# Fitting a minibinder to a DUF488 protein

A tryptophan sits in an arginine-flanked loop of the target, a bacterial DUF488 domain-containing protein. Facing it is a 94-residue minibinder.

Target sequence: MTDISLRRAYDPPLPQEGRRVLVDRLWPRGISRETLGADLWLKEIAPSDELRHWFGHDPEKWPEFRRRYGAELDANPGPLHELRALIRKGPVTLLYGARDTQHNNAVALRDYLAQ

Starting binder sequence: GYSYEPKILRLRLLSMEENKLFDSLEYTFKDEEGEEYYFSVYKREYEDNLEVGETYEVPVIFYEDDDGEYYYELSLSKKEKKRFQKYQEEFRNR

Predicted complex (target, then binder):
């Protein structure tokens, strides 16, 4: 998927990011809505509370996290439809709070959408 | 899973917005130092009508990951769909 970018919520926006969509269930502490500049907070697409707590940002759990989150996305057509509609309209940037830029829900979501 | 202790924050409600697609309410609160807090609740899980401009005692759980990044969420009882306690304004009674 060539039109989906990822950006940490704590990093300054880059030019040409298109629609900025926060895909975390929890708001990142210390960032106002104005500073974040998200066009949409789509928390309904985020991993379940149970999965988030289980994962705990542990890289050793990453393969299983991807599998379980993918299964949650398979069963969650409403938020997926909303996000895909935005992607059809133009570039989209997924915003996330996690410091680990390789093992987070936004990465898993982008990969899911690219299949 | 972890069990975290909630902290009771004194927050003033700045706005609330309805998301009809997911039947949820998005709240914006502000503490006394000006820090904004954003919460979303499903209307089935939350039965209170809050008033914009009023201050409430809001139970919040804070999470800290290994990298020092912080997240937070409302600490609502699953069993009682708890109403937020309106903050008592003792020094504002005149």
């Amino acid at each position: 998927m060539t039109d989906i970018s990822l950006r940490r919520a704590y990093d300054p926006p880059l030019p040409q990011e298109g629609r900025r969509v926060l895909v975390d269930r929890l708001w990142p502490r210390g960032i106002s809505r104005e500073t974040l500049g998200a066009d949409l907070w789509l928390k309904e697409i985020a991993p379940s509370d149970e999965l988030r707590h289980w994962f705990g940002h542990d890289p050793e759990k990453w393969p299983e996290f991807r599998r379980r989150y993918g299964a949650e996305l398979d069963a969650n057509p409403g938020p997926l439809h909303e996000l895909r509609a935005l992607i059809r309209k133009g570039p989209v940037t997924l915003l996330y709070g996690a410091r680990d830029t390789q093992h987070n829900n936004a990465v898993a979501l982008r990969d899911y959408l690219a299949q | 899973g972890y069990s975290y202790e909630p902290k009771i924050l004194r927050l003033r409600l700045l706005s609330m917005e309805e998301n009809k697609l997911f039947d949820s309410l998005e709240y914006t609160f502000k503490d006394e130092e000006g820090e904004e807090y954003y919460f979303s609740v499903y209307k089935r899980e939350y039965e209170d009508n809050l008033e914009v401009g009023e201050t409430y005692e809001v139970p919040v759980i804070f999470y800290e990951d290994d990298d020092g990044e912080y997240y937070y969420e409302l600490s609502l009882s699953k069993k009682e769909k708890k109403r937020f306690q309106k903050y008592q304004e003792e020094f504002r009674n005149r």

Every structure here is predicted, and every binding outcome is computed rather than measured. Each trial changes the binder and is compared with the working design, the best so far.

## Along the binder's strands

Does Ser40Val/Asp65Gly reduce binding to the target? Yes, predicted binding falls. Binder Ser40 rests against target Trp41 and Lys43, while Asp65 grazes target His57. The variant cannot be placed reliably. Valine may crowd its neighbours or glycine may loosen the strand, but the effects cannot be separated.

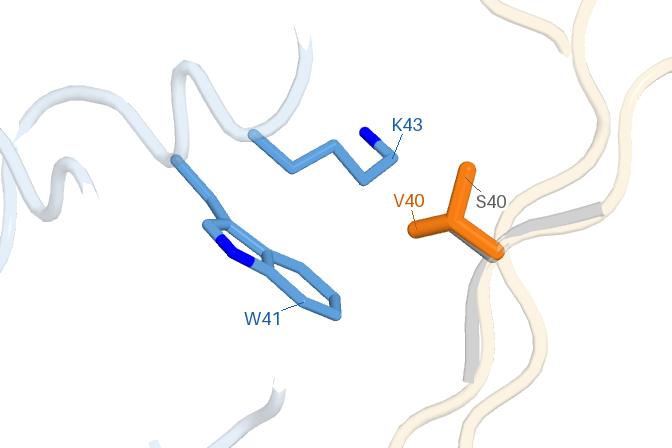
Ser40Val is overlaid on the earlier pose near target Trp41 and Lys43, with the old side chain gray, the new orange and target residues blue. These views use one predicted model apiece and draw its polar contacts as dashes; a bond that most other predictions lack is treated as absent in the text.

Is the Tyr71Asn variant worse at binding than the working design? Yes, it is predicted to be worse. The tyrosine lies against target Leu26 and Gly97 and hydrogen-bonds to the backbone of Gly97 and Ala98. Asparagine yields no dependable pose, probably because it lacks the ring's reach and surface.

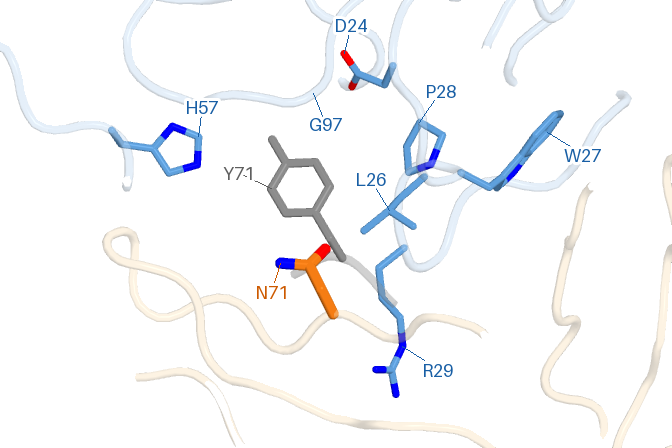
Tyr71Asn is shown with target Leu26, Trp27 and Gly97.

Is Glu73Asn affinity-enhancing, affinity-reducing or neutral? It is computed to be affinity-reducing. The glutamate forms a salt bridge with target Arg25 and touches Leu26, though it lies near the like-charged Asp49. The variant's position is uncertain, and asparagine may be too short to maintain the packing.

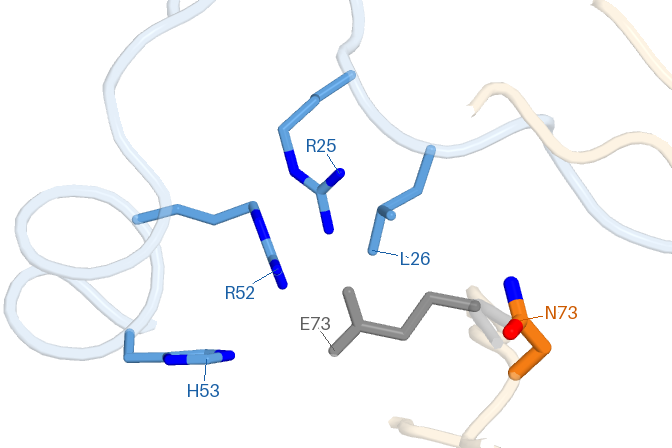
Glu73Asn is overlaid on the earlier pose near target Arg25 and Leu26.

What does Glu73Lys do to the strength of the complex? It weakens the modelled complex. No convincing pose emerges. Lysine would bring a positive charge toward target Arg25, so repulsion plausibly replaces the salt bridge.

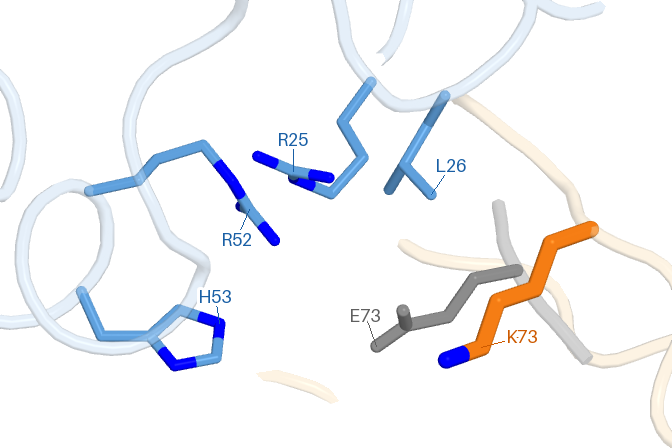
Glu73Lys is shown with target Arg25, Leu26 and Arg52.

Does Glu69Trp/Tyr72Phe reduce binding? No, predicted binding holds. Trp69 keeps the glutamate's contact with target Tyr10 but loses its salt bridges to Arg8 and Arg99. Phe72 still lies against target Trp27 and Arg29 and adds a backbone hydrogen bond with Trp27. The pose shifts and binder Asp67 pairs with Arg99, perhaps offsetting the losses. Neither change is kept.

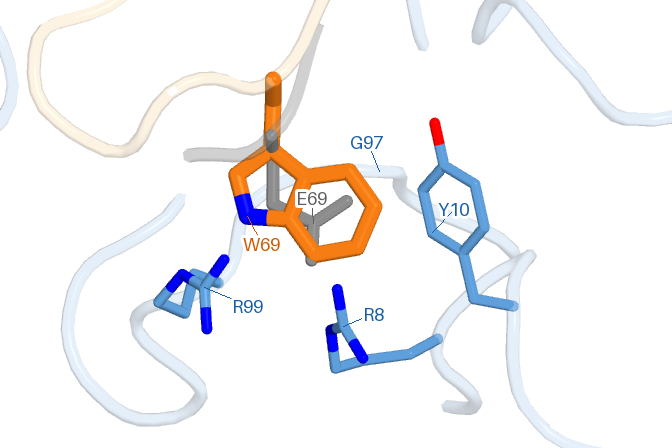
Glu69Trp is shown with target Arg8, Tyr10 and Arg99.

Is Tyr72Phe alone worse at binding than the working design? Yes, the prediction is worse. The variant has no reliable placement, and tyrosine's packing against target Trp27 and Arg29 does not explain why its hydroxyl should matter. Trp69 apparently compensates for this change in the preceding trial.

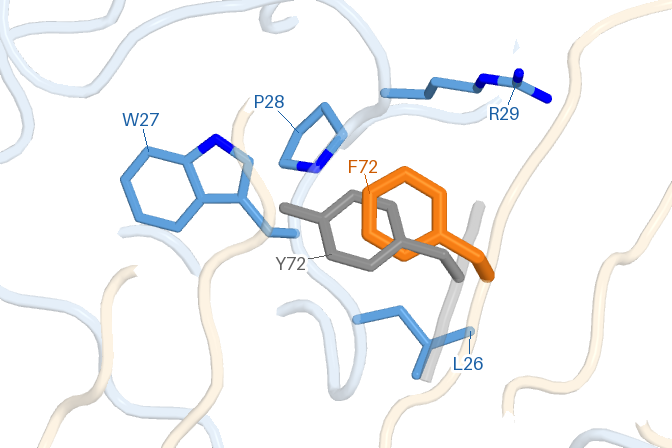
Tyr72Phe is shown with target Trp27, Pro28 and Arg29.

## The flanks of the interface

How does Phe22Asn/Leu25Val classify for affinity? It is predicted to be neutral. Binder Phe22 touches target Leu42, Glu44 and Pro79, whereas Asn22 hydrogen-bonds to the backbone of Trp41 and Glu44 and touches Lys43. Polar contacts seem to substitute for packing. Binder position 25 makes no lasting target contact either way, and the working design stays unchanged.

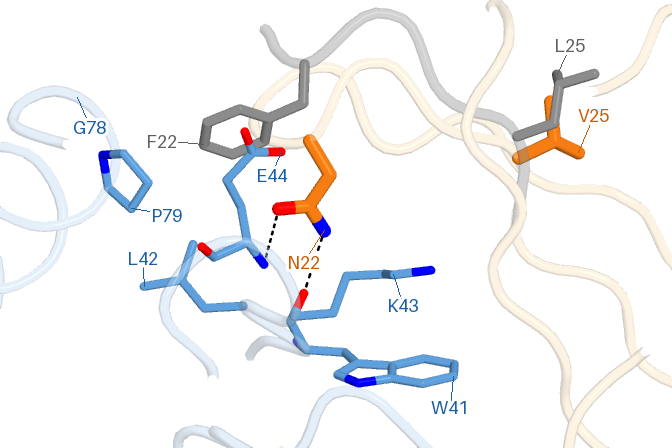
Phe22Asn/Leu25Val is shown with target Trp41, Lys43 and Glu44.

What does Glu69Gln/Glu73Gln do to the complex? It is expected to weaken it. Glutamine preserves size but removes the charges that pair binder Glu69 with target Arg8 and Arg99, and Glu73 with target Arg25. The pose becomes uncertain. Losing both charges may be responsible, though neither change is isolated.

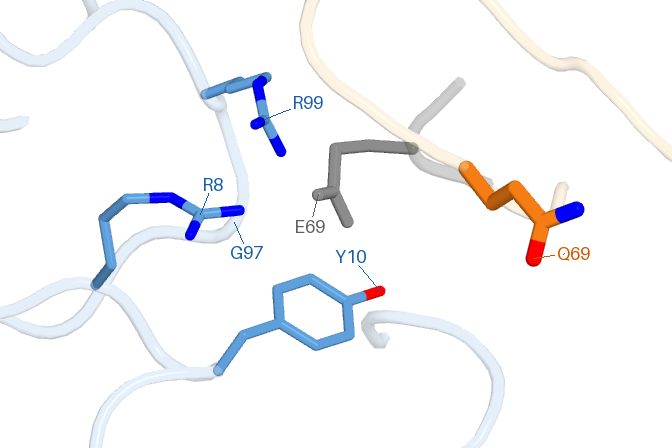
Glu69Gln is overlaid on the earlier pose near target Arg8 and Arg99.

Does Tyr38Phe reduce binding? No, it increases predicted binding and joins the working design. The tyrosine touches target Trp27, Ser32 and Arg33 and hydrogen-bonds to the Arg33 backbone. Phenylalanine gives up that bond and Ser32 but reaches Trp41, while binder Glu17 and Glu36 engage Arg33. This rearrangement may favor phenylalanine in this particular sequence.

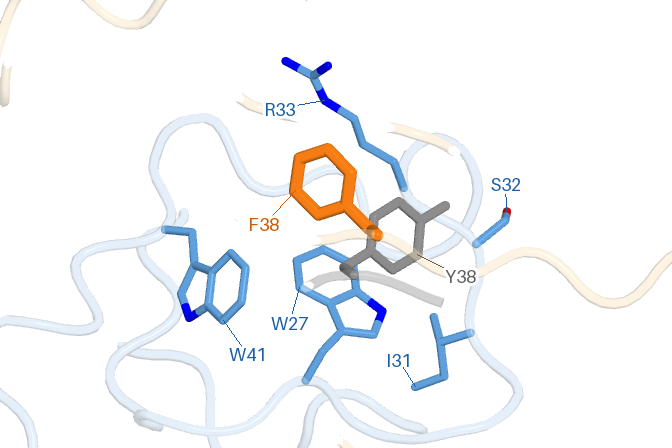
Tyr38Phe is shown with target Trp27, Arg33 and Trp41.

Is Gly68Asp/Lys82Glu worse at binding than the working design? Yes, it is modelled as worse. Binder Gly68 only brushes target Arg99, whereas Asp68 touches Ala98 and hydrogen-bonds to His57 and the Arg99 backbone. However, binder Asp66 and Asp67 lose contacts with target Gly56 and Arg99, suggesting a disturbed loop. Position 82 has no steady target contact, but its charge reversal could also contribute.

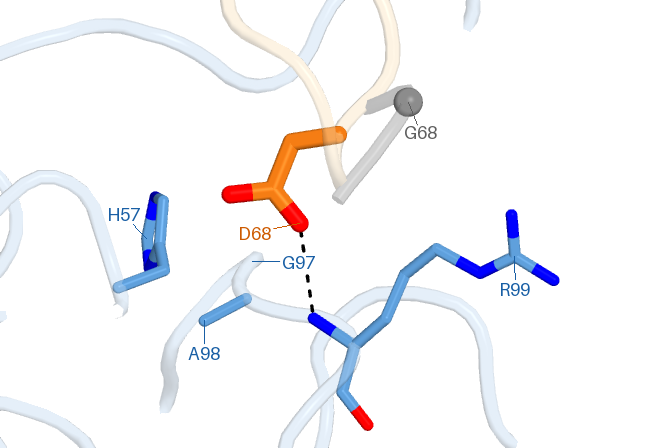
Gly68Asp is shown with target His57, Ala98 and Arg99.

## The Trp27 loop and its surroundings

Does Tyr72Leu enhance affinity, reduce it or leave it alone? It reduces computed affinity. Leucine retains the backbone hydrogen bond with target Trp27 and the contact with Arg29, but no longer packs against Trp27. A flat aromatic ring probably covers the tryptophan better than a branched side chain.

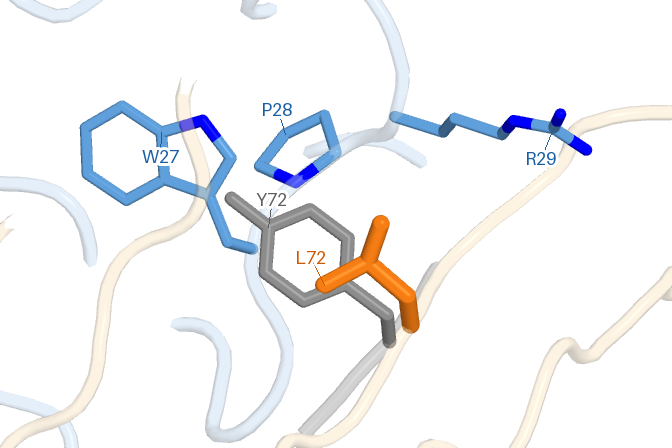
Tyr72Leu is shown with target Trp27, Pro28 and Arg29.

What does Tyr63Arg do to the strength of the complex? It greatly weakens the predicted complex. The tyrosine leans on target Leu26, and no trustworthy pose remains with arginine. A positive side chain likely suits neither that hydrophobic contact nor nearby target Arg25 and Arg52.

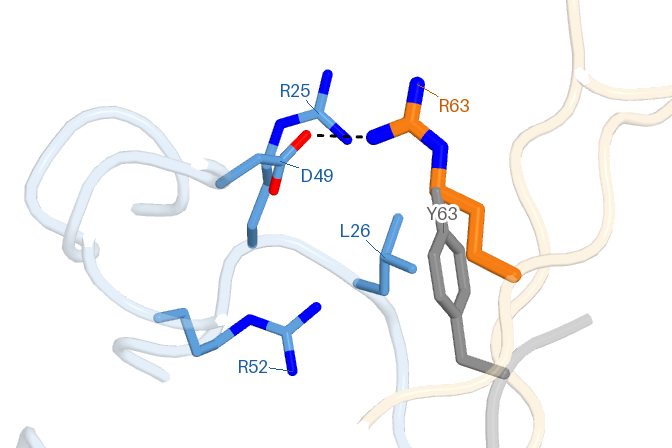
Tyr63Arg is shown with target Arg25, Leu26 and Arg52.

Does Tyr42Asn/Tyr70Lys reduce binding? No, predicted binding rises greatly, and both changes are kept. Asn42 gives up the tyrosine's hydrogen bond and packing with target Glu44. Lys70 preserves the backbone pairing and packing with target Arg29 and adds a hydrogen bond from its backbone to Tyr10. Elsewhere, binder Glu80 gains a salt bridge with target Lys43. The binder may settle better overall, but neither change can take sole credit.

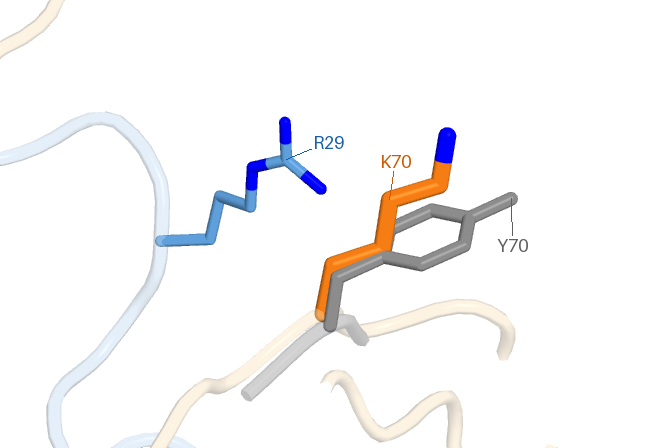
Tyr70Lys is shown with target Arg29.

Is Tyr71Glu worse at binding than the working design? Yes, it is expected to bind less well. Glutamate still touches target Leu26 and pairs with Arg52, but loses the packing against Trp27 and Gly97 and the bonds to the Gly97 and Ala98 backbone. It also approaches the negative target Asp24. As with asparagine, the missing ring is a likely cost.

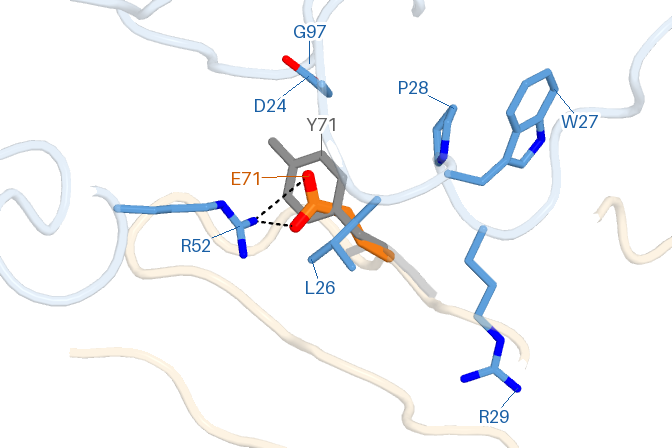
Tyr71Glu is shown with target Asp24, Leu26 and Arg52.

Is Phe22Asn/Phe38Tyr affinity-enhancing, affinity-reducing or neutral? It is predicted to be affinity-enhancing, and both changes carry forward. Asn22 keeps contact with target Leu40 and trades Asp39 and Leu86 for Glu82, while binder Leu21 gains Asp39 and Leu40. Tyr38 leaves target Trp41 and recovers Ser32 and the Arg33 backbone bond. Since phenylalanine is favored at 38 in an earlier trial, either that preference depends on context or Asn22 outweighs it.

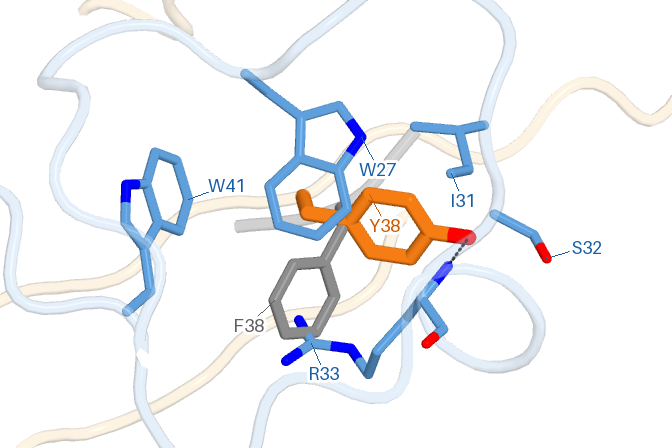
Phe38Tyr is shown with target Trp27, Ser32 and Arg33.

What does Glu73Tyr do to the strength of the complex? Nothing notable is predicted, so glutamate stays. Tyrosine loses the salt bridge with target Arg25 but still touches Leu26, and binder Tyr63 gains contact with target His53. Packing by a large ring can apparently stand in for charge here.

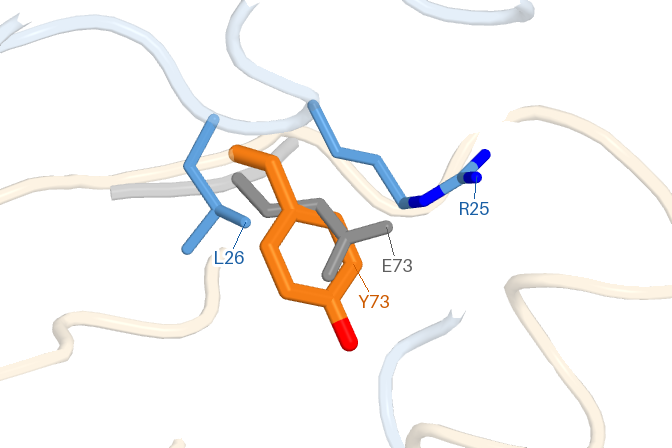
Glu73Tyr is shown with target Arg25 and Leu26.

## The whole interface

The best design carries Phe22Asn/Tyr42Asn/Tyr70Lys and is predicted to bind far better than the start, with a confidently modelled interface.

Final binder sequence: GYSYEPKILRLRLLSMEENKLNDSLEYTFKDEEGEEYYFSVNKREYEDNLEVGETYEVPVIFYEDDDGEKYYELSLSKKEKKRFQKYQEEFRNR

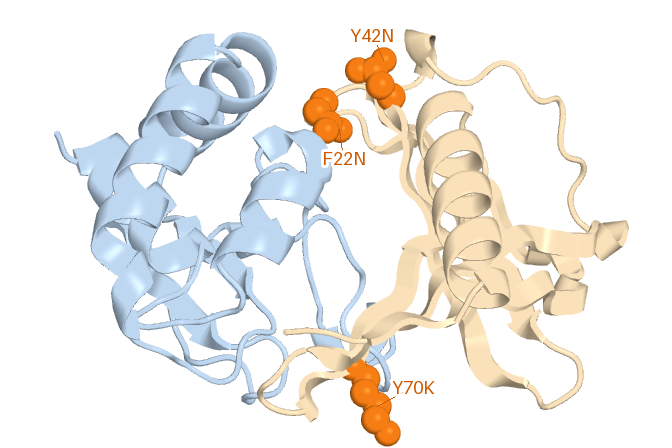
The final complex shows the target in pale blue, the binder in pale orange and side chains differing from the start as orange spheres.

The predictions favor a binder strand that pairs with the backbone of target Trp27 and Arg29 through positions 72 and 70, surrounded by aromatic side chains. Binder Tyr63 covers target Leu26, Tyr71 spans target Leu26 and Gly97, and Tyr72 lies against target Trp27. Position 38 accepts phenylalanine or tyrosine. Asn42 and Lys70 are favored as a pair, as are Asn22 and Tyr38.

Facing the target's arginines, the predictions favor glutamates at binder positions 69 and 73, although tyrosine serves at 73, and tryptophan at 69 alongside Phe72. They argue against positive charge at 63 or 73, asparagine at 73, glutamine at both 69 and 73, and smaller side chains in place of Tyr71 or Tyr72.